# Fitting a minibinder to the helices of dynein regulatory complex protein 9

A long helical surface poses an awkward chemical problem: its nonpolar side chains lie among charged ones, and a binder must cover the former without stranding the latter away from water. The target here was dynein regulatory complex protein 9 from Obtectomera, possibly a single domain of it, and the binder was a two-helix protein of 64 residues. All structures and binding changes were computed rather than measured, reflecting how a structure prediction model judged each variant's interface.

Target sequence: MFESGISDLETHNKLDATRNAKAQLCYAEKWINATAEAVDLRFQIKPTPLPNENHERRVHGEIARTYELQTMEREELLEQWKIRYAENTARISRHVTEQREKLRVTSARRLELQKLYNLHAGEMRAWLTFKRERAARLAREERAKAAATRIQSWWRGMMVRRALGAFKHLRNSKKSAVKKKK

Starting binder: SSPRMRMVAMQFRTLGAMRQEVIRLRRMMAESDSPEEKAELQQQARDVLAAMRRLAADIRRRLQ

Each trial modified the working design, meaning the best binder up to that point. Substitutions always refer to the binder.

## Trial 1: F12Y/R46H/L63I

On binder helix 1, F12 lay against target A21, Q24 and L25. On helix 2, R46 formed a salt bridge with target D40, and L63 met target A21 and K22. These substitutions were expected to hurt badly and were dropped. The variant could not be placed reliably, though the shorter, mostly neutral histidine would probably lose the salt bridge.

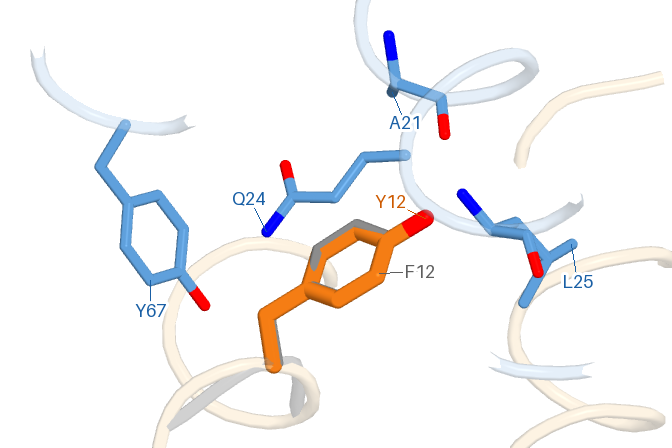
F12Y is overlaid on the earlier pose, with the old side chain gray, the new one orange and target A21, Q24, L25 and Y67 blue. Dashes in these pictures mark polar contacts in a single prediction; some don't hold up in repeat predictions, and the text doesn't count them.

## Trial 2: M5Q/Q42R/A45E

Binder M5 touched target A17, while Q42 hydrogen-bonded to the backbone of target V39 and binder A45 sat against that valine. This set, too, was expected to hurt greatly. No dependable arrangement emerged, but putting charges beside a nonpolar side chain may have been costly.

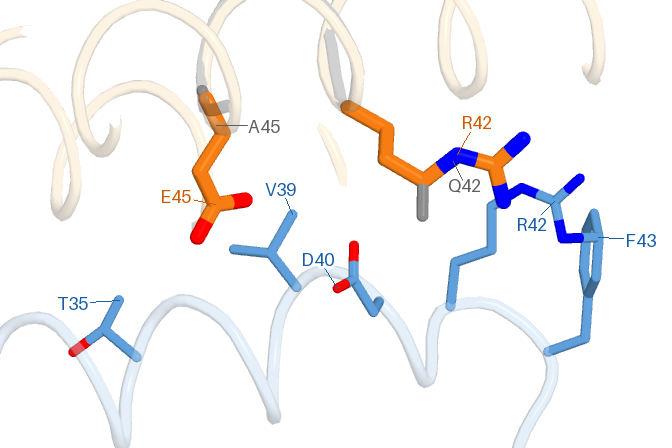
Q42R and A45E are overlaid near target V39, D40, R42 and F43.

## Trial 3: F12Y/V22T/R26Q

Along helix 1, F12 contacted target A21, Q24 and L25, V22 met target W31, and R26 met target V39. The combination was expected to hurt. The binder shifted, with Y12 hydrogen-bonding to the backbone of target A21 and L25, while binder T22 and Q26 kept the old partners. Added polarity may have suited these largely nonpolar contacts poorly.

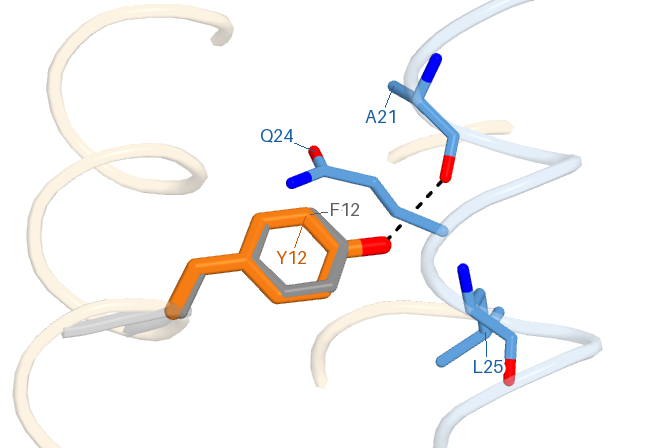
F12Y is shown with target A21, Q24 and L25.

## Trial 4: A30L/Q42D/A56L

Binder A30 had no consistent partner, Q42 bonded to the backbone of target V39, and binder A56 grazed target L25, E29 and I32. Replacing them was expected to hurt severely, and the binder's position became uncertain. Aspartate cannot donate a hydrogen bond as glutamine does, which is one possible cause.

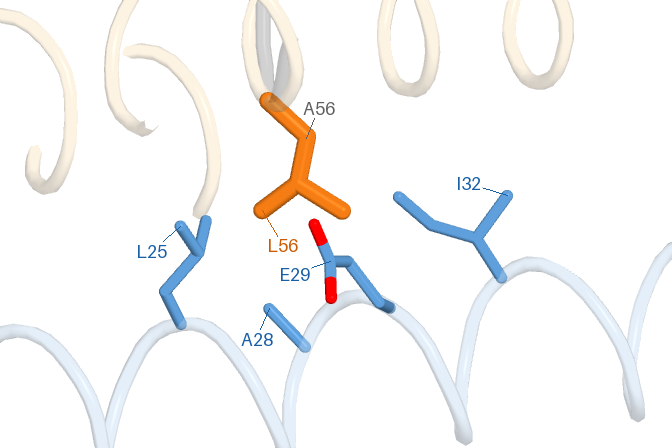
A56L is overlaid near target L25, A28, E29 and I32.

## Trial 5: R19W/I23K/R53V

Binder R19 and I23 both leaned on target W31, while R53 lay against target I32 and hydrogen-bonded to target N33. Considerable harm was expected. Without a trustworthy placement the reason stayed open, although lysine brought charge to a nonpolar contact and valine could not supply the hydrogen bond.

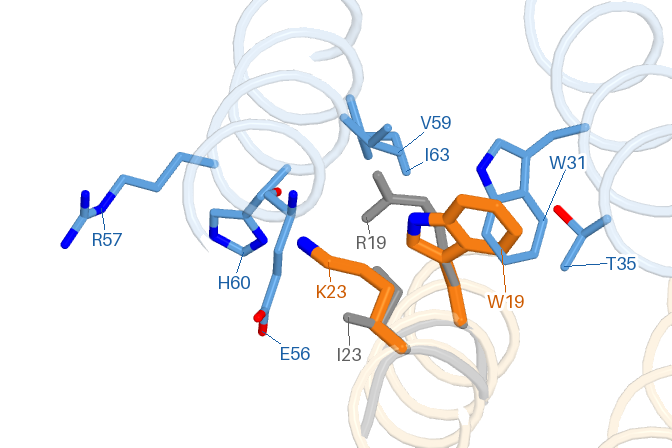
R19W and I23K are overlaid near target W31 and T35.

## Trial 6: R46Y/I59W/R60G

Binder R46 and R60 paired with target D40 and E29, respectively, and binder I59 and R60 covered target L25. The substitutions were expected to hurt heavily, so the starting binder remained the working design. No reliable complex was predicted, plausibly because both acids lost their positive partners.

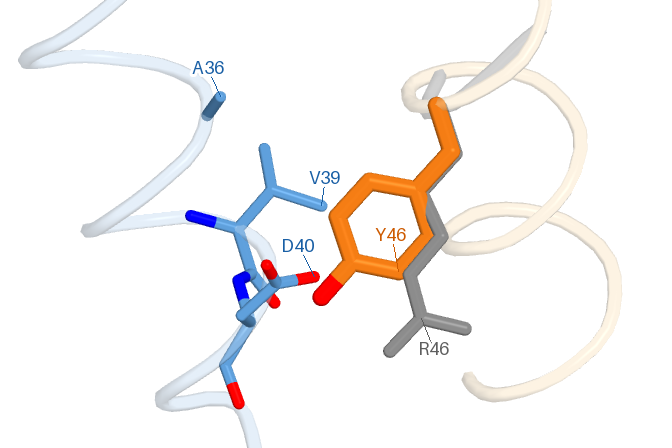
R46Y is overlaid near target A36, V39 and D40.

## Trial 7: R19M/R26M/E36R

Binder R19 rested on target W31 and R26 on target V39, whereas E36 had no regular contact. This set was expected to help and entered the working design.

In a shifted pose, binder M19 reached target A28, W31, L78 and W81, and M26 touched target V39 and R74. Binder R36 remained unengaged. Flexible, uncharged methionines probably suited the surface between two helical stretches of the target, although no substitution was tested alone.

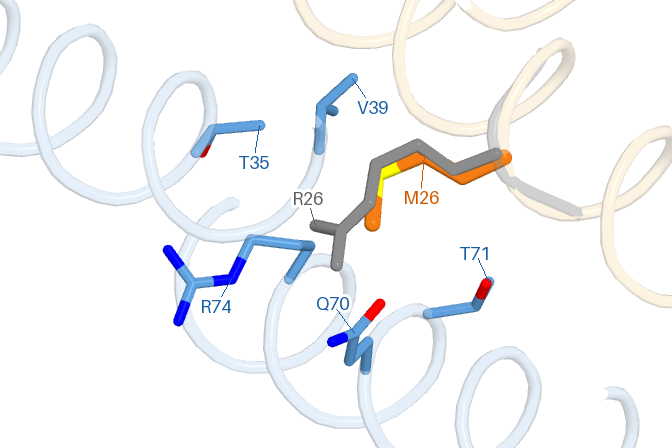
R26M is shown with target T35, V39, T71 and R74.

## Trial 8: A56P/R60E/L63V

Late in helix 2, A56 skimmed target L25, E29 and I32, R60 paired with target E29, and L63 met target T18, A21 and K22. The changes were expected to hurt sharply and left the placement unresolved. Proline may have disrupted the helix, and the new glutamate may have repelled target E29.

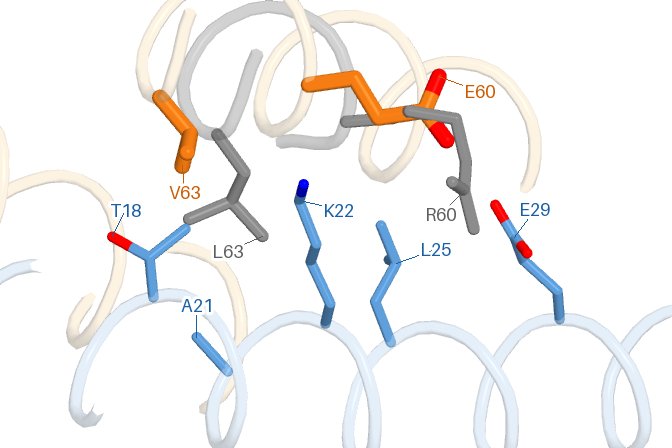
L63V and R60E are overlaid near target A21, K22, L25 and E29.

## Trial 9: R4K/F12D/L63G

Binder R4 hydrogen-bonded to target T18, F12 covered target Q24 and L25, and L63 touched target T18, A21 and K22. The expected harm was large. The binder moved, K4 and G63 made no lasting contact, D12 only brushed target Q24, and M5 left target A17. Stripping away nonpolar surface likely loosened this end of the interface.

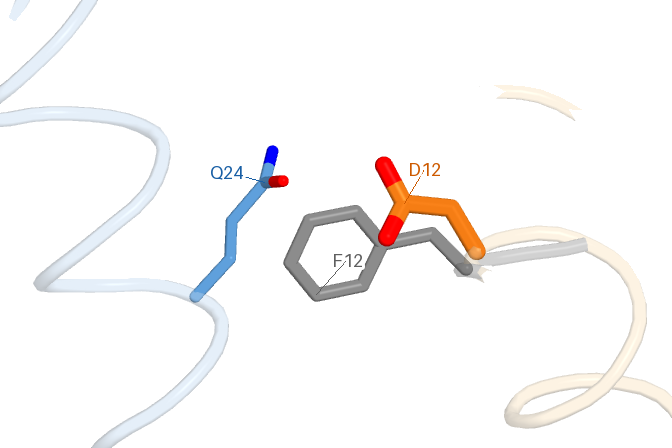
F12D is shown with target Q24.

## Trial 10: S1A/R27L/R53L

Binder S1 was free of the target, R27 touched target T71 and paired with target E75, and R53 engaged target I32 and N33. Together the substitutions were expected to hurt greatly. In the altered pose, L27 had no partner, L53 retained only target I32, and R4 lost target T18. Leucine's inability to replace either arginine's polar interaction was a likely cause.

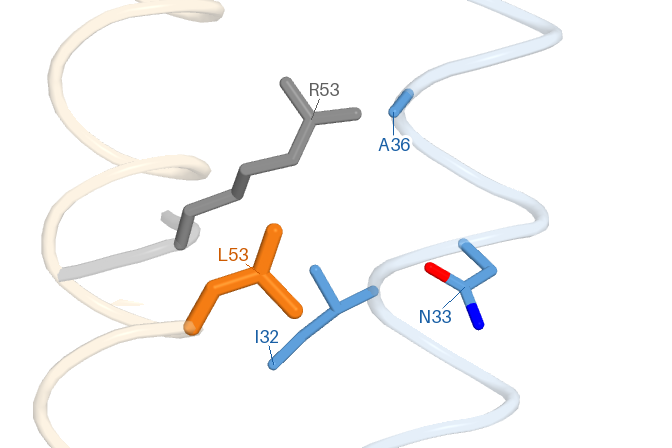
R53L is shown with target I32, N33 and A36.

## Trial 11: M19Q/R27M/L49I

Binder M19 sat among target A28, W31, L78 and W81, R27 engaged target T71 and E75, and L49 covered target I32, T35 and A36. This variant was expected to hurt binding. After a shift, Q19 kept only target W31, M27 was disengaged, and I49 missed target I32. A weaker hold on the target's later helical stretch could explain it.

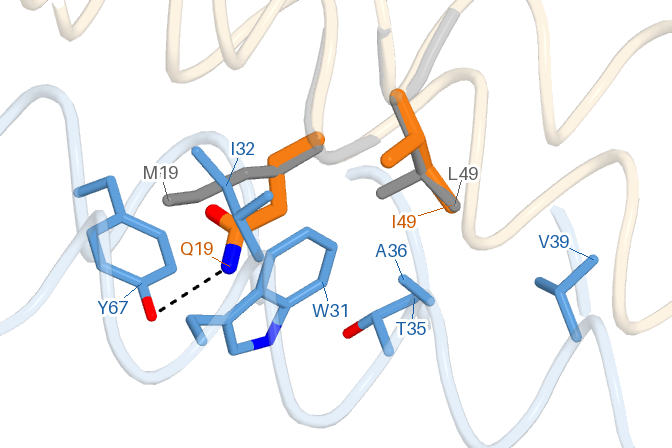
L49I and M19Q are shown with target W31, I32, T35 and A36.

## Trial 12: M19W/Q42Y/A56L

Binder M19 occupied the patch around target W31, Q42 engaged target V39 and F43, and A56 lightly touched target L25, E29 and I32. Enlarging them was expected to hurt badly.

Binder W19 hydrogen-bonded to target T35, Y42 bonded to target D40, and L56 pressed against alanine's former neighbours. However, the pose changed, and binder V22 and I23 left target W31. The extra bulk may have bought new contacts at the expense of a better overall fit.

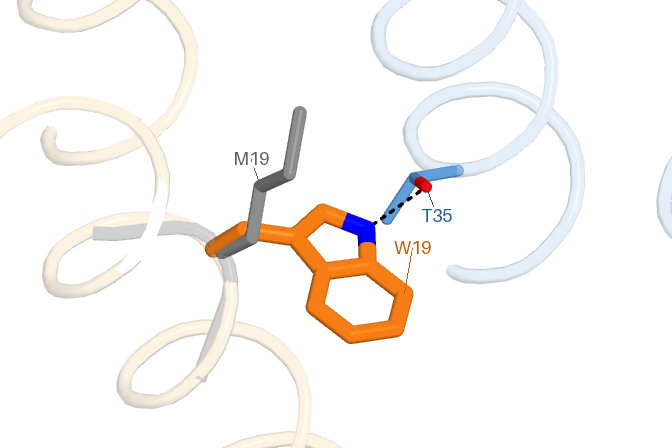
M19W is shown with target T35.

## Trial 13: M5Q/F12L/K38R

Binder M5 met target A17, F12 met target Q24 and L25, and K38 grazed target Y67. The substitutions were expected to hurt. With the binder displaced, Q5 only skimmed target K14 and T18, L12 touched target A21 and Q24, and binder R38 approached target R42. Reduced nonpolar coverage and charge repulsion were both plausible causes.

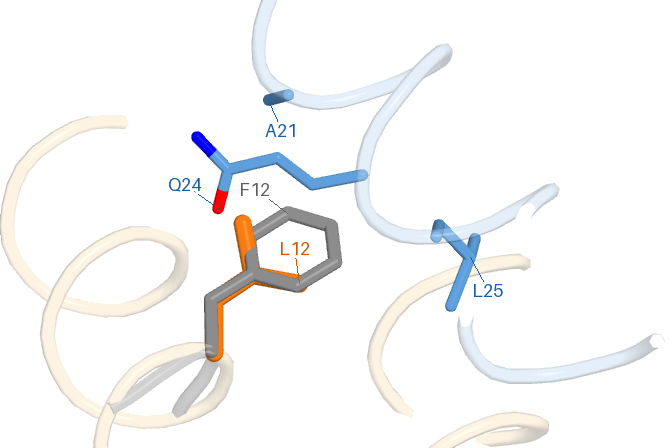
F12L is shown with target A21, Q24 and L25.

## Trial 14: P35M/K38S/L49F

On helix 2, P35 lacked a stable partner, K38 brushed target Y67, and L49 lay on target I32, T35 and A36. Expected to help, all three substitutions were carried forward.

Binder F49 covered target T35, A36 and V39, S38 met target F43, and M35 stayed free. Elsewhere, binder F12 gained target W81 and Y85, and L15 gained target W81. The ring and the smaller serine may together have let the helices settle more closely.

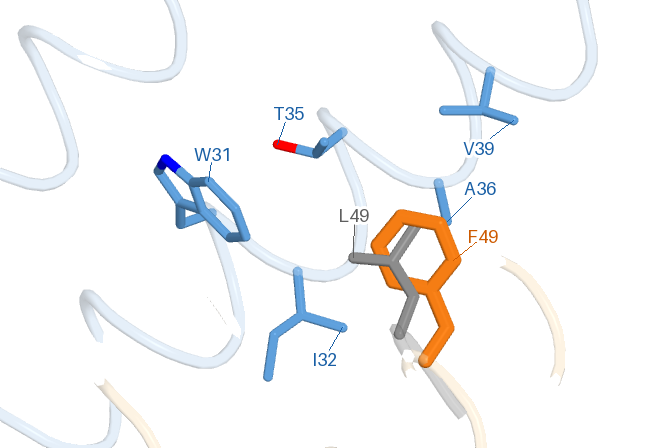
L49F is shown with target I32, T35, A36 and V39.

## Trial 15: R4N/F12K/A39H

Binder R4 bonded to target T18, F12 spanned target A21, Q24, L25, W81 and Y85, and binder A39 grazed target F43. This set was expected to hurt severely. Binder N4 lost the bond, K12 hydrogen-bonded to target Q24 and touched target Y85, and H39 remained marginal. Binder L15 and M19 also left target W81, suggesting that the nonpolar cluster had loosened.

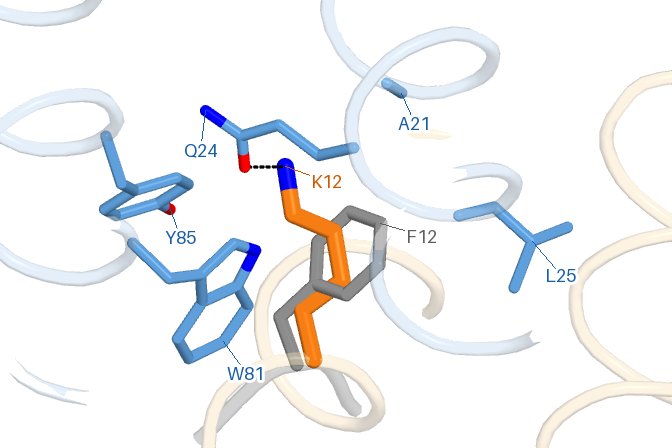
F12K is shown with target Q24, L25, W81 and Y85.

## Trial 16: M29V/F49Y/I59T

Binder M29 contacted target V39 and F43, F49 covered target T35, A36 and V39, and I59 met target L25. Little difference was expected, and the working design was retained. Binder Y49 added a hydrogen bond to target D40, V29 touched target Y67, and T59 kept target L25. Gains may have offset losses, as binder I23 reached target L78 while V22 left target W31.

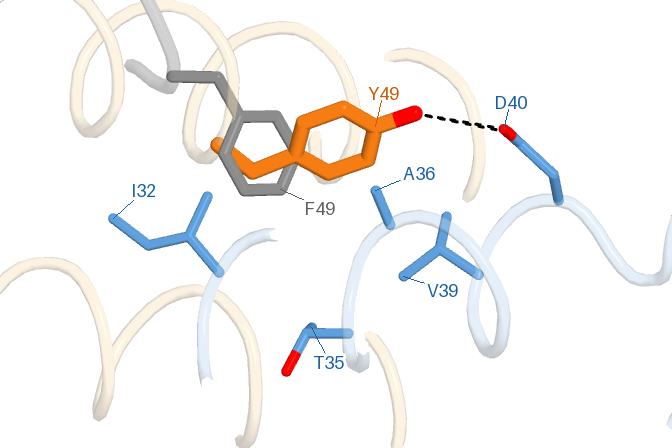
F49Y is shown with target T35, A36, V39 and D40.

## Trial 17: G16R/S38R/F49L

Binder G16 skimmed target L78 and W81, S38 touched target F43, and F49 lay over target T35, A36 and V39. The changes were expected to hurt. In a new pose, R16 met target Y67, R38 grazed target K46 and P47, and L49 regained target I32. Binder F12 and L15 lost target W81, so the variant apparently undid the closer fit of trial 14.

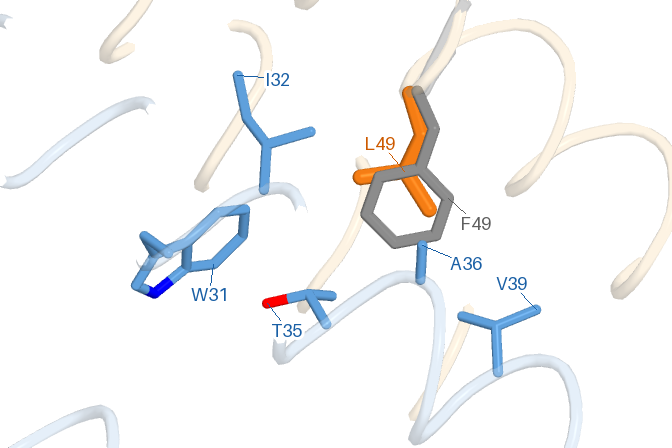
F49L is shown with target I32, T35, A36 and V39.

## What this target wants from a binder

The best design came from trial 14 and carried R19M/R26M/P35M/E36R/K38S/L49F. It was predicted to bind far better than the starting binder, with a confidently modelled interface.

Final binder: SSPRMRMVAMQFRTLGAMMQEVIRLMRMMAESDSMRESAELQQQARDVFAAMRRLAADIRRRLQ

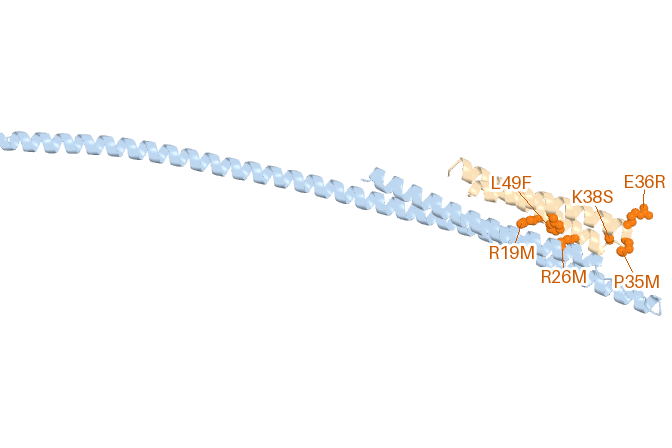
The final complex shows the target in pale blue and the binder in pale orange, with substituted side chains as orange spheres.

The predictions favored a nonpolar face on helix 1. Binder F12, L15 and M19 gathered around target W81, M19, V22 and I23 covered target W31, and M26 reached target V39 and T71. On helix 2, they favored an aromatic ring at position 49, with tyrosine apparently tolerated, and a small residue at 38. Because substitutions came in groups, these individual preferences remain inferences.

Around that core, the predictions favored keeping the polar partners: binder R27 with target E68 and E75, R46 with target D40, R60 with target E29, R53 with target N33, and Q42 with the backbone of target V39. They disfavored sets that replaced binder F12, put glutamine or tryptophan at position 19, removed those salt bridges, or introduced proline or glycine late in helix 2.